# Fitting a minibinder to a YwpF-like protein

The binder covers a sheet of β-strands and their adjoining loops on a bacterial YwpF-like protein. Hydrophobic side chains lie among charged and polar ones on this surface, which the 85-residue minibinder meets with three strands and a loop. All structures and binding effects described here are computed, not measured.

Target sequence: MKTFKLVSLDIIEEQKEDITLRSIELKDGLIINREDDHGRWLVEAFISKDYKSYFQSYIEKNEKVMLQVLITKKSNSPATFLVSPIDINEFEEEMNVIFIGAMIDKKQEQVEKLLQVLLEEGYQGKRLLEEFRRRTAGTPN

Starting binder: MSLKEEIEEIVKEYLKDRGFKNVIINVLPIEGVLLIRLYFKNGSPFAVVDELEDVENAKDLEEFVRERFDKYGLDRFLRRIKENQ

Structure prediction before any mutation:
Amino acid sequence: MKTFKLVSLDIIEEQKEDITLRSIELKDGLIINREDDHGRWLVEAFISKDYKSYFQSYIEKNEKVMLQVLITKKSNSPATFLVSPIDINEFEEEMNVIFIGAMIDKKQEQVEKLLQVLLEEGYQGKRLLEEFRRRTAGTPN
Amino acid sequence: MSLKEEIEEIVKEYLKDRGFKNVIINVLPIEGVLLIRLYFKNGSPFAVVDELEDVENAKDLEEFVRERFDKYGLDRFLRRIKENQ
């Protein structure tokens, strides 16, 4: 099991017919590679409680979300994860959110281009991410 | 008392004995992982990450937590925070 510092967190959002990034203001964050047979990663973000309803909505709808993250240093290339928020823990003015899922073995521009193509083909919402996963399964890079 | 609550109490006492109060303590037994996250008022974070199975099989939970804090260098970390206050 390996751990890394999460230094930047963006959420990939579908806005009508385009892909946009929602920047999450991190107080801190942690990435855990389980190094298991399922390729599972945990992502932890320590953030303002103001984000509670945003992430709670994904949990309630059982929805996946794509993350664009910077790991260890802000100068590193972005990594993409396809994950589900699975837990929220609240403190006085802060919360953390825990995500579980997989790293996508594609560069940021390849991910964004494929998502845009799928939008143009009429995929939206859950169908968009399901088709994205289908087209990237077993295709490194 | 649950495993999470037992560890929270151990951690709380460990920090209190060293003069630290008002530390955010988050103990998460989740998805086969034990995650212990500490957030101090100066914004400094600290983490212990371990296999949940190893924690559940520990014979002495206080000793387990202490050994992990030693491994991750918590006492050195706490000294640095005190020096910067």

Initially, the binder's first strand lies against target Ile86, Asp87, Phe91 and Ile98, and the following loop reaches target Arg34 and Arg40. Its second strand meets target Asp28, Glu44 and Phe46, and its third covers target Met1 and Ile32. Each mutant is made from the working design, the best binder so far, and compared with it.

## Mutant 1

Arg37→Asp + Tyr39→Lys is predicted to bind far more weakly. Binder Arg37 forms salt bridges with target Asp28 and Glu44, whereas aspartate puts a negative charge beside that glutamate. The lysine trades tyrosine's hydrogen bond for salt bridges to both acids, apparently without compensating.

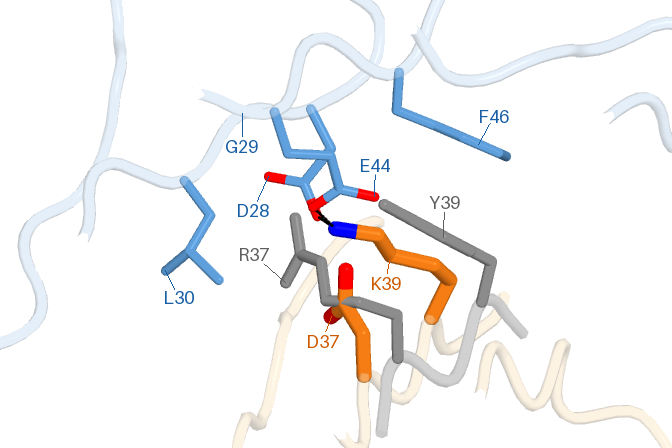
Arg37→Asp + Tyr39→Lys, with old side chains gray, new ones orange, and target residues including Asp28, Glu44 and Phe46 blue. In every panel, a dashed line is a polar contact in that particular model; the text follows the consensus of the predictions, so the two can differ.

## Mutant 2

With Leu28→Ile + Glu31→Arg, predicted binding is weaker. Isoleucine preserves the contact with target Ile98. Arginine keeps the backbone hydrogen bond to target Arg34 but loses the salt bridge to target Arg40 and the packing against target Leu42. A positive charge probably suits this basic patch poorly.

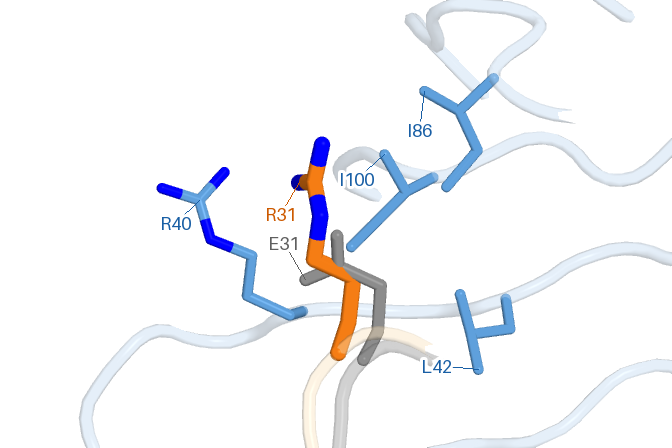
Glu31→Arg beside target Arg40, Leu42, Ile86 and Ile100.

## Mutant 3

Ile24→Gln is expected to bind more weakly. Both side chains rest on target Phe91 from the binder's first strand, but the polar amide gains no hydrogen bond and may cover the ring less favorably than isoleucine.

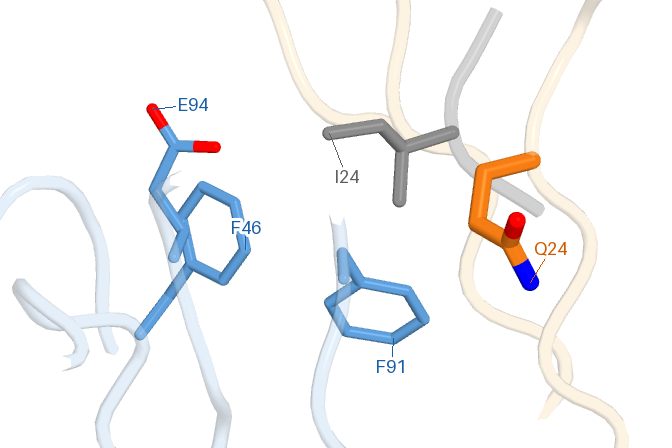
Ile24→Gln with target Phe46, Phe91 and Glu94.

## Mutant 4

Ile24→Glu is predicted to bind more tightly and becomes the working design. Glutamate still lies on target Phe91, and now also touches target Glu92 and hydrogen-bonds to its backbone. That bond may outweigh repulsion from target Glu92 and Glu94. Elsewhere, binder Leu35 gains contact with target Glu44, while binder Tyr39 loses its hydrogen bond to that residue.

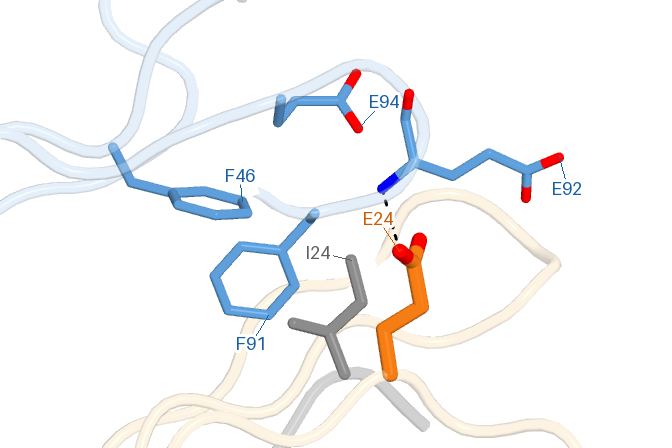
Ile24→Glu with target Phe91, Glu92 and Glu94.

## Mutant 5

Glu31→Asp + Glu51→Ala greatly weakens predicted binding. The shorter aspartate no longer reaches target Leu42 or Ile86. In the third strand, alanine gives up a salt bridge to target Arg34 and a hydrogen bond to the backbone of target Met1. Either change could account for the decline.

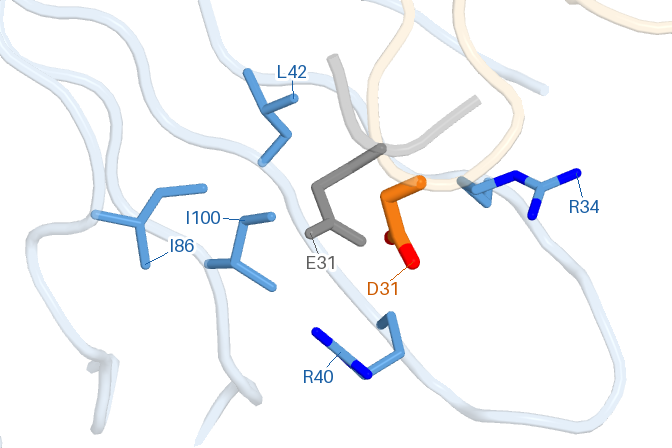
Glu31→Asp among target Arg34, Arg40, Leu42 and Ile86.

## Mutant 6

A binder carrying Glu24→His + Arg37→Glu is predicted to bind much more weakly. Histidine loses the hydrogen bond to the backbone of target Glu92. The charge reversal removes the salt bridges to target Asp28 and Glu44 and probably repels the latter, although it adds a hydrogen bond to target Asn96.

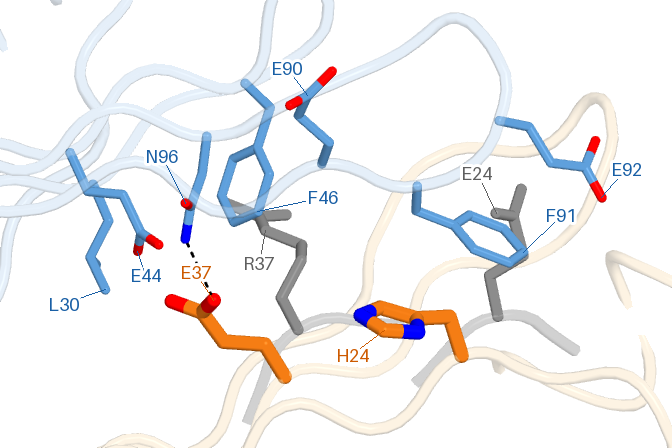
Glu24→His + Arg37→Glu with target Glu44, Phe91, Glu92 and Asn96.

## Mutant 7

For Leu35→Met + Arg37→Gln, the prediction is weaker binding. Methionine extends from the second strand to target Ile98, and glutamine hydrogen-bonds to target Asn96. A neutral amide cannot replace arginine's salt bridges, however, which plausibly offsets these gains.

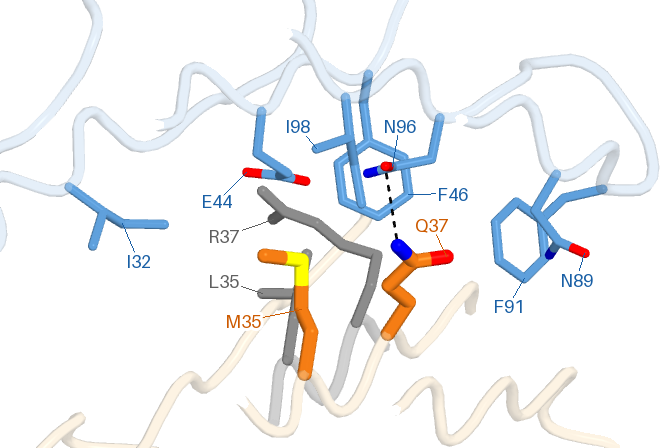
Leu35→Met + Arg37→Gln near target Glu44, Phe46, Asn96 and Ile98.

## Mutant 8

Glu24→Val + Ile30→Lys is expected to bind far more weakly. Binder Ile30 sits against target Ile86, Asp87 and Ile98, whereas lysine only grazes target Arg40. Valine cannot make glutamate's hydrogen bond to target Glu92. The binder shifts on the target, perhaps because its first strand has loosened at both ends.

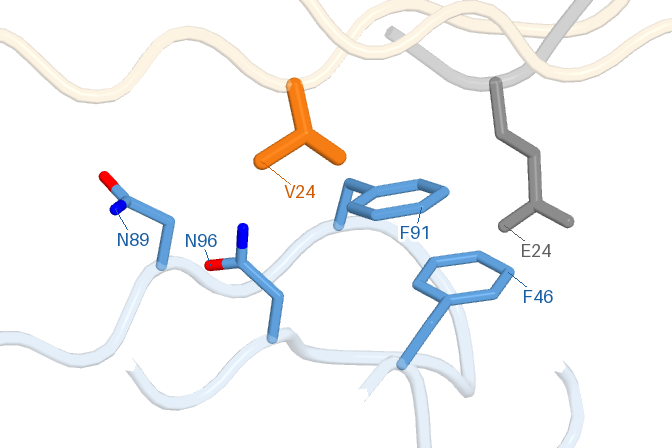
Glu24→Val near target Asn89, Phe91 and Asn96, with the old binder superimposed on the new pose.

## Mutant 9

Predicted binding falls sharply with Asn26→His + Leu35→Phe. Histidine retains asparagine's contacts with target Asn89 and Phe91, and phenylalanine adds target Leu30, Ile32 and Ile98 to leucine's contact with target Glu44. The contacts do not explain the result, although the larger rings may fit poorly.

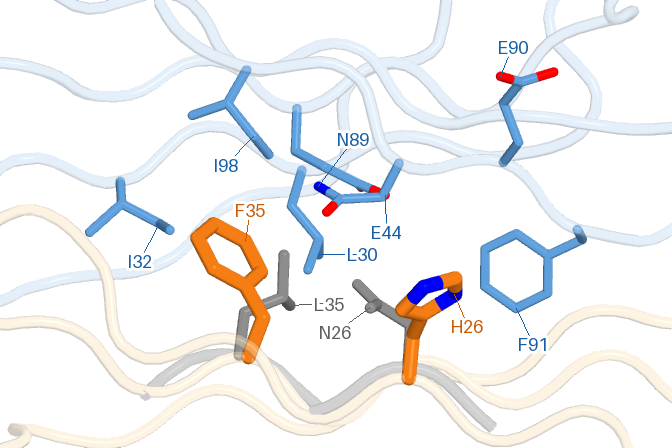
Asn26→His + Leu35→Phe with target Leu30, Ile32, Asn89 and Phe91.

## Mutant 10

Gly32→Ala + Leu35→Val is predicted to bind far more weakly. In the working design, binder Gly32 brushes target Arg34 and binder Leu35 touches target Glu44. The mutant cannot be placed reliably, so its contacts are unknown. The loop may need glycine's backbone freedom, but valine could also contribute.

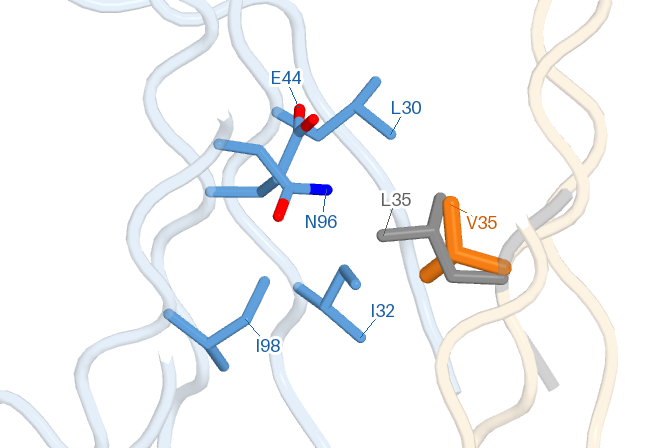
Leu35→Val, superimposed on the earlier design's pose, near target Leu30, Ile32 and Glu44.

## Mutant 11

Much weaker binding is predicted for Asn26→Gln + Glu51→Leu. Glutamine leaves target Asn89 and Phe91 to hydrogen-bond with target Asp87, and binder Glu24 loses its bond to target Glu92. Leucine finds no lasting partner, forfeiting glutamate's polar links to target Met1 and Arg34. Losses in either strand could be responsible.

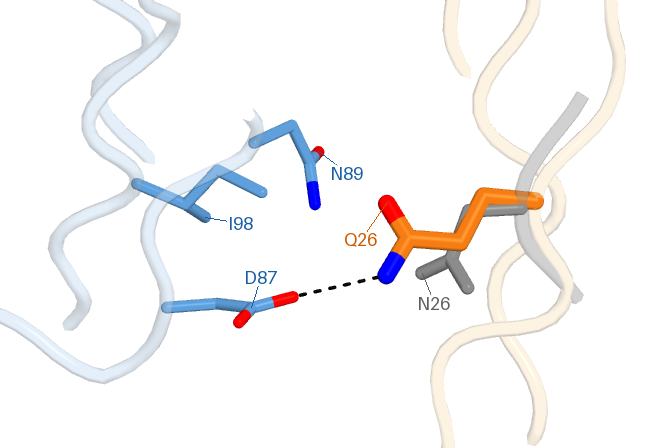
Asn26→Gln near target Asp87, Asn89 and Ile98, with the old binder superimposed on the new pose.

## Mutant 12

Tyr39→Phe is predicted to bind far more weakly. The ring still meets target Phe46 and Phe91, but contact with target Glu94 disappears, and binder Arg37 comes away from target Phe46. Only a hydroxyl is removed, which suggests that this group helps seat the second strand beside the target's acidic residues.

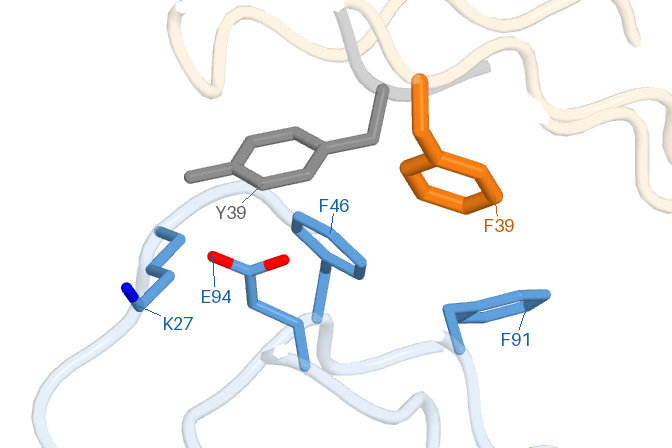
Tyr39→Phe among target Phe46, Phe91 and Glu94.

## Mutant 13

Leu28→Val + Leu35→Ile leaves predicted binding about the same, and the working design stands. Valine keeps target Ile98 but loses target Asn89, while isoleucine keeps target Glu44 and adds target Ile32. Together, these modest aliphatic exchanges appear to be tolerated.

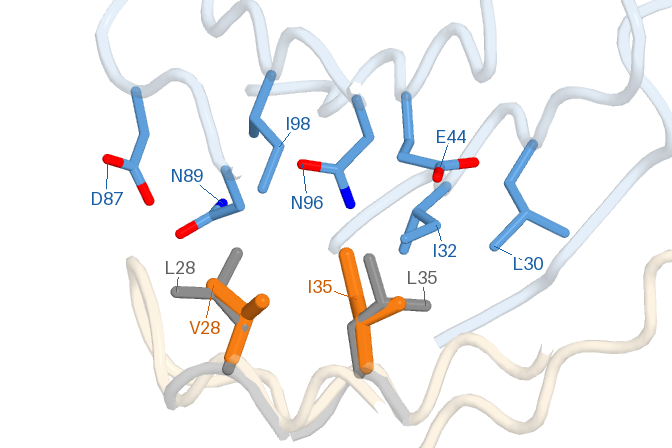
Leu28→Val + Leu35→Ile with target Ile32, Glu44, Asn89 and Ile98.

## Mutant 14

With Leu28→Tyr + Ile30→Gln, the binder is expected to bind much more weakly. Tyrosine reaches target Ile86 and hydrogen-bonds to target Asp87, but glutamine exchanges isoleucine's packing for a backbone hydrogen bond with target Arg40. Binder Glu24 also parts from target Glu92, suggesting a disturbance along the whole first strand.

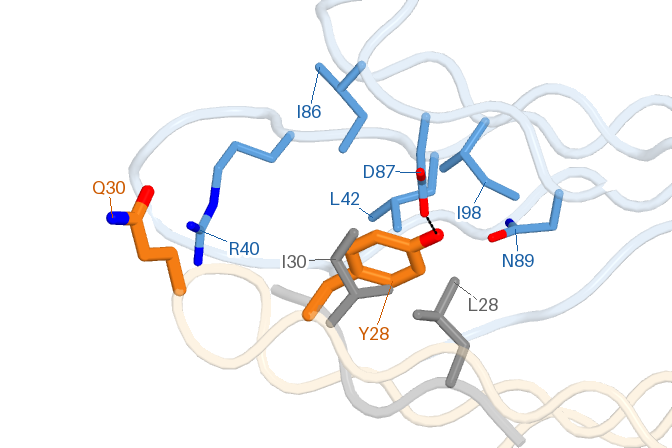
Leu28→Tyr + Ile30→Gln near target Arg40, Ile86 and Asp87, with the old binder superimposed on the new pose.

## Mutant 15

Arg37→His + Tyr39→Arg brings a large drop in predicted binding. Histidine hydrogen-bonds to target Glu44 but, being shorter and mostly neutral, makes neither original salt bridge. The new arginine pairs with target Glu94. As in mutant 1, a positive charge at binder position 39 seems a poor substitute for the original arrangement.

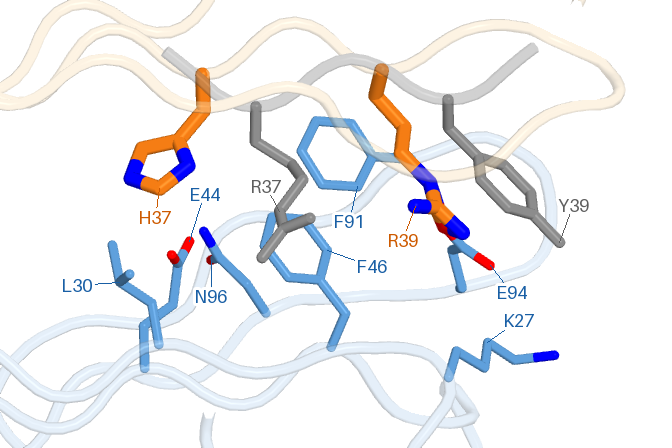
Arg37→His + Tyr39→Arg with target Glu44, Phe46, Phe91 and Glu94.

## Mutant 16

Asn26→Pro is predicted to bind far more weakly. Proline touches target Phe91 but loses target Asn89, and binder Leu28 separates from target Ile98. With its constrained ring and no backbone NH, proline probably distorts the first strand.

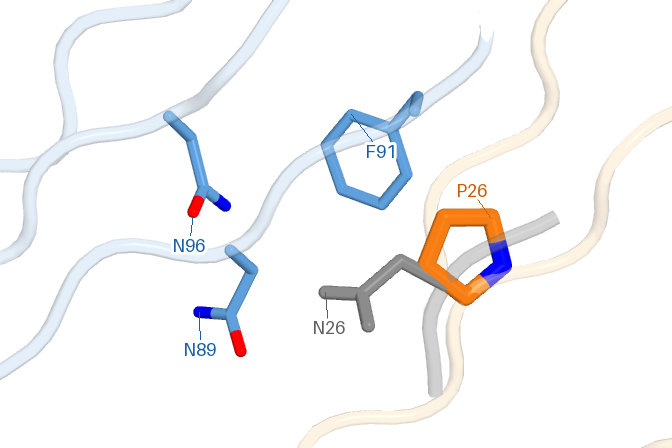
Asn26→Pro beside target Asn89, Phe91 and Asn96.

## Mutant 17

Leu28→Ser + Glu67→Asp is predicted to bind more tightly, and both changes are kept. Serine replaces leucine's packing against target Asn89 and Ile98 with a hydrogen bond to that asparagine, while binder Leu35 gains contact with target Leu30. Binder position 67, in the third helix, has no persistent target contact before or after. Serine is therefore the likelier cause, though it is not tested alone.

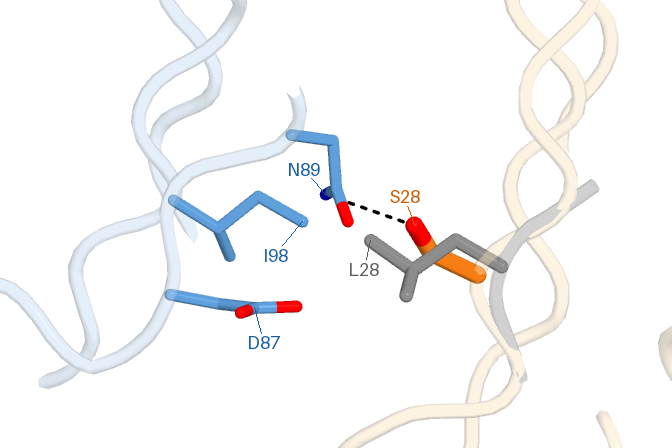
Leu28→Ser with target Asp87, Asn89 and Ile98.

## What this target wants from a binder

The best design carries Ile24→Glu + Leu28→Ser + Glu67→Asp. It is predicted to bind more tightly than the starting binder, with a confidently modelled interface.

Final binder: MSLKEEIEEIVKEYLKDRGFKNVEINVSPIEGVLLIRLYFKNGSPFAVVDELEDVENAKDLEEFVRDRFDKYGLDRFLRRIKENQ

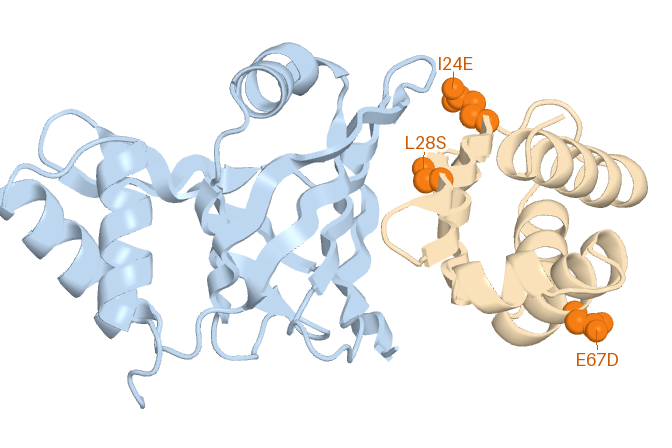
The final complex, with the target pale blue, the binder pale orange, and Ile24→Glu, Leu28→Ser and Glu67→Asp as orange spheres.

Along the binder's first strand, the predictions favor Glu24 reaching the backbone of target Glu92, small polar Asn26 and Ser28 bonding to target Asn89, and hydrophobic Ile30 against target Ile86. In the second strand they favor an aliphatic residue at 35, Arg37 pairing with target Asp28 and Glu44, and Tyr39, hydroxyl included, against target Phe46, Phe91 and Glu94. Binder Glu31 and Glu51 supply long acidic side chains for target Arg40 and Arg34, respectively.

Single changes in the binder argue against glutamine at 24, proline at 26 and phenylalanine at 39. Paired changes argue, less specifically, against removing the positive charge at 37, replacing Glu31, Gly32 or Glu51, making position 30 polar, or putting bulky rings at 26, 28 and 35. On this surface, the predictions tend to favor well-placed charges and hydrogen bonds over added bulk.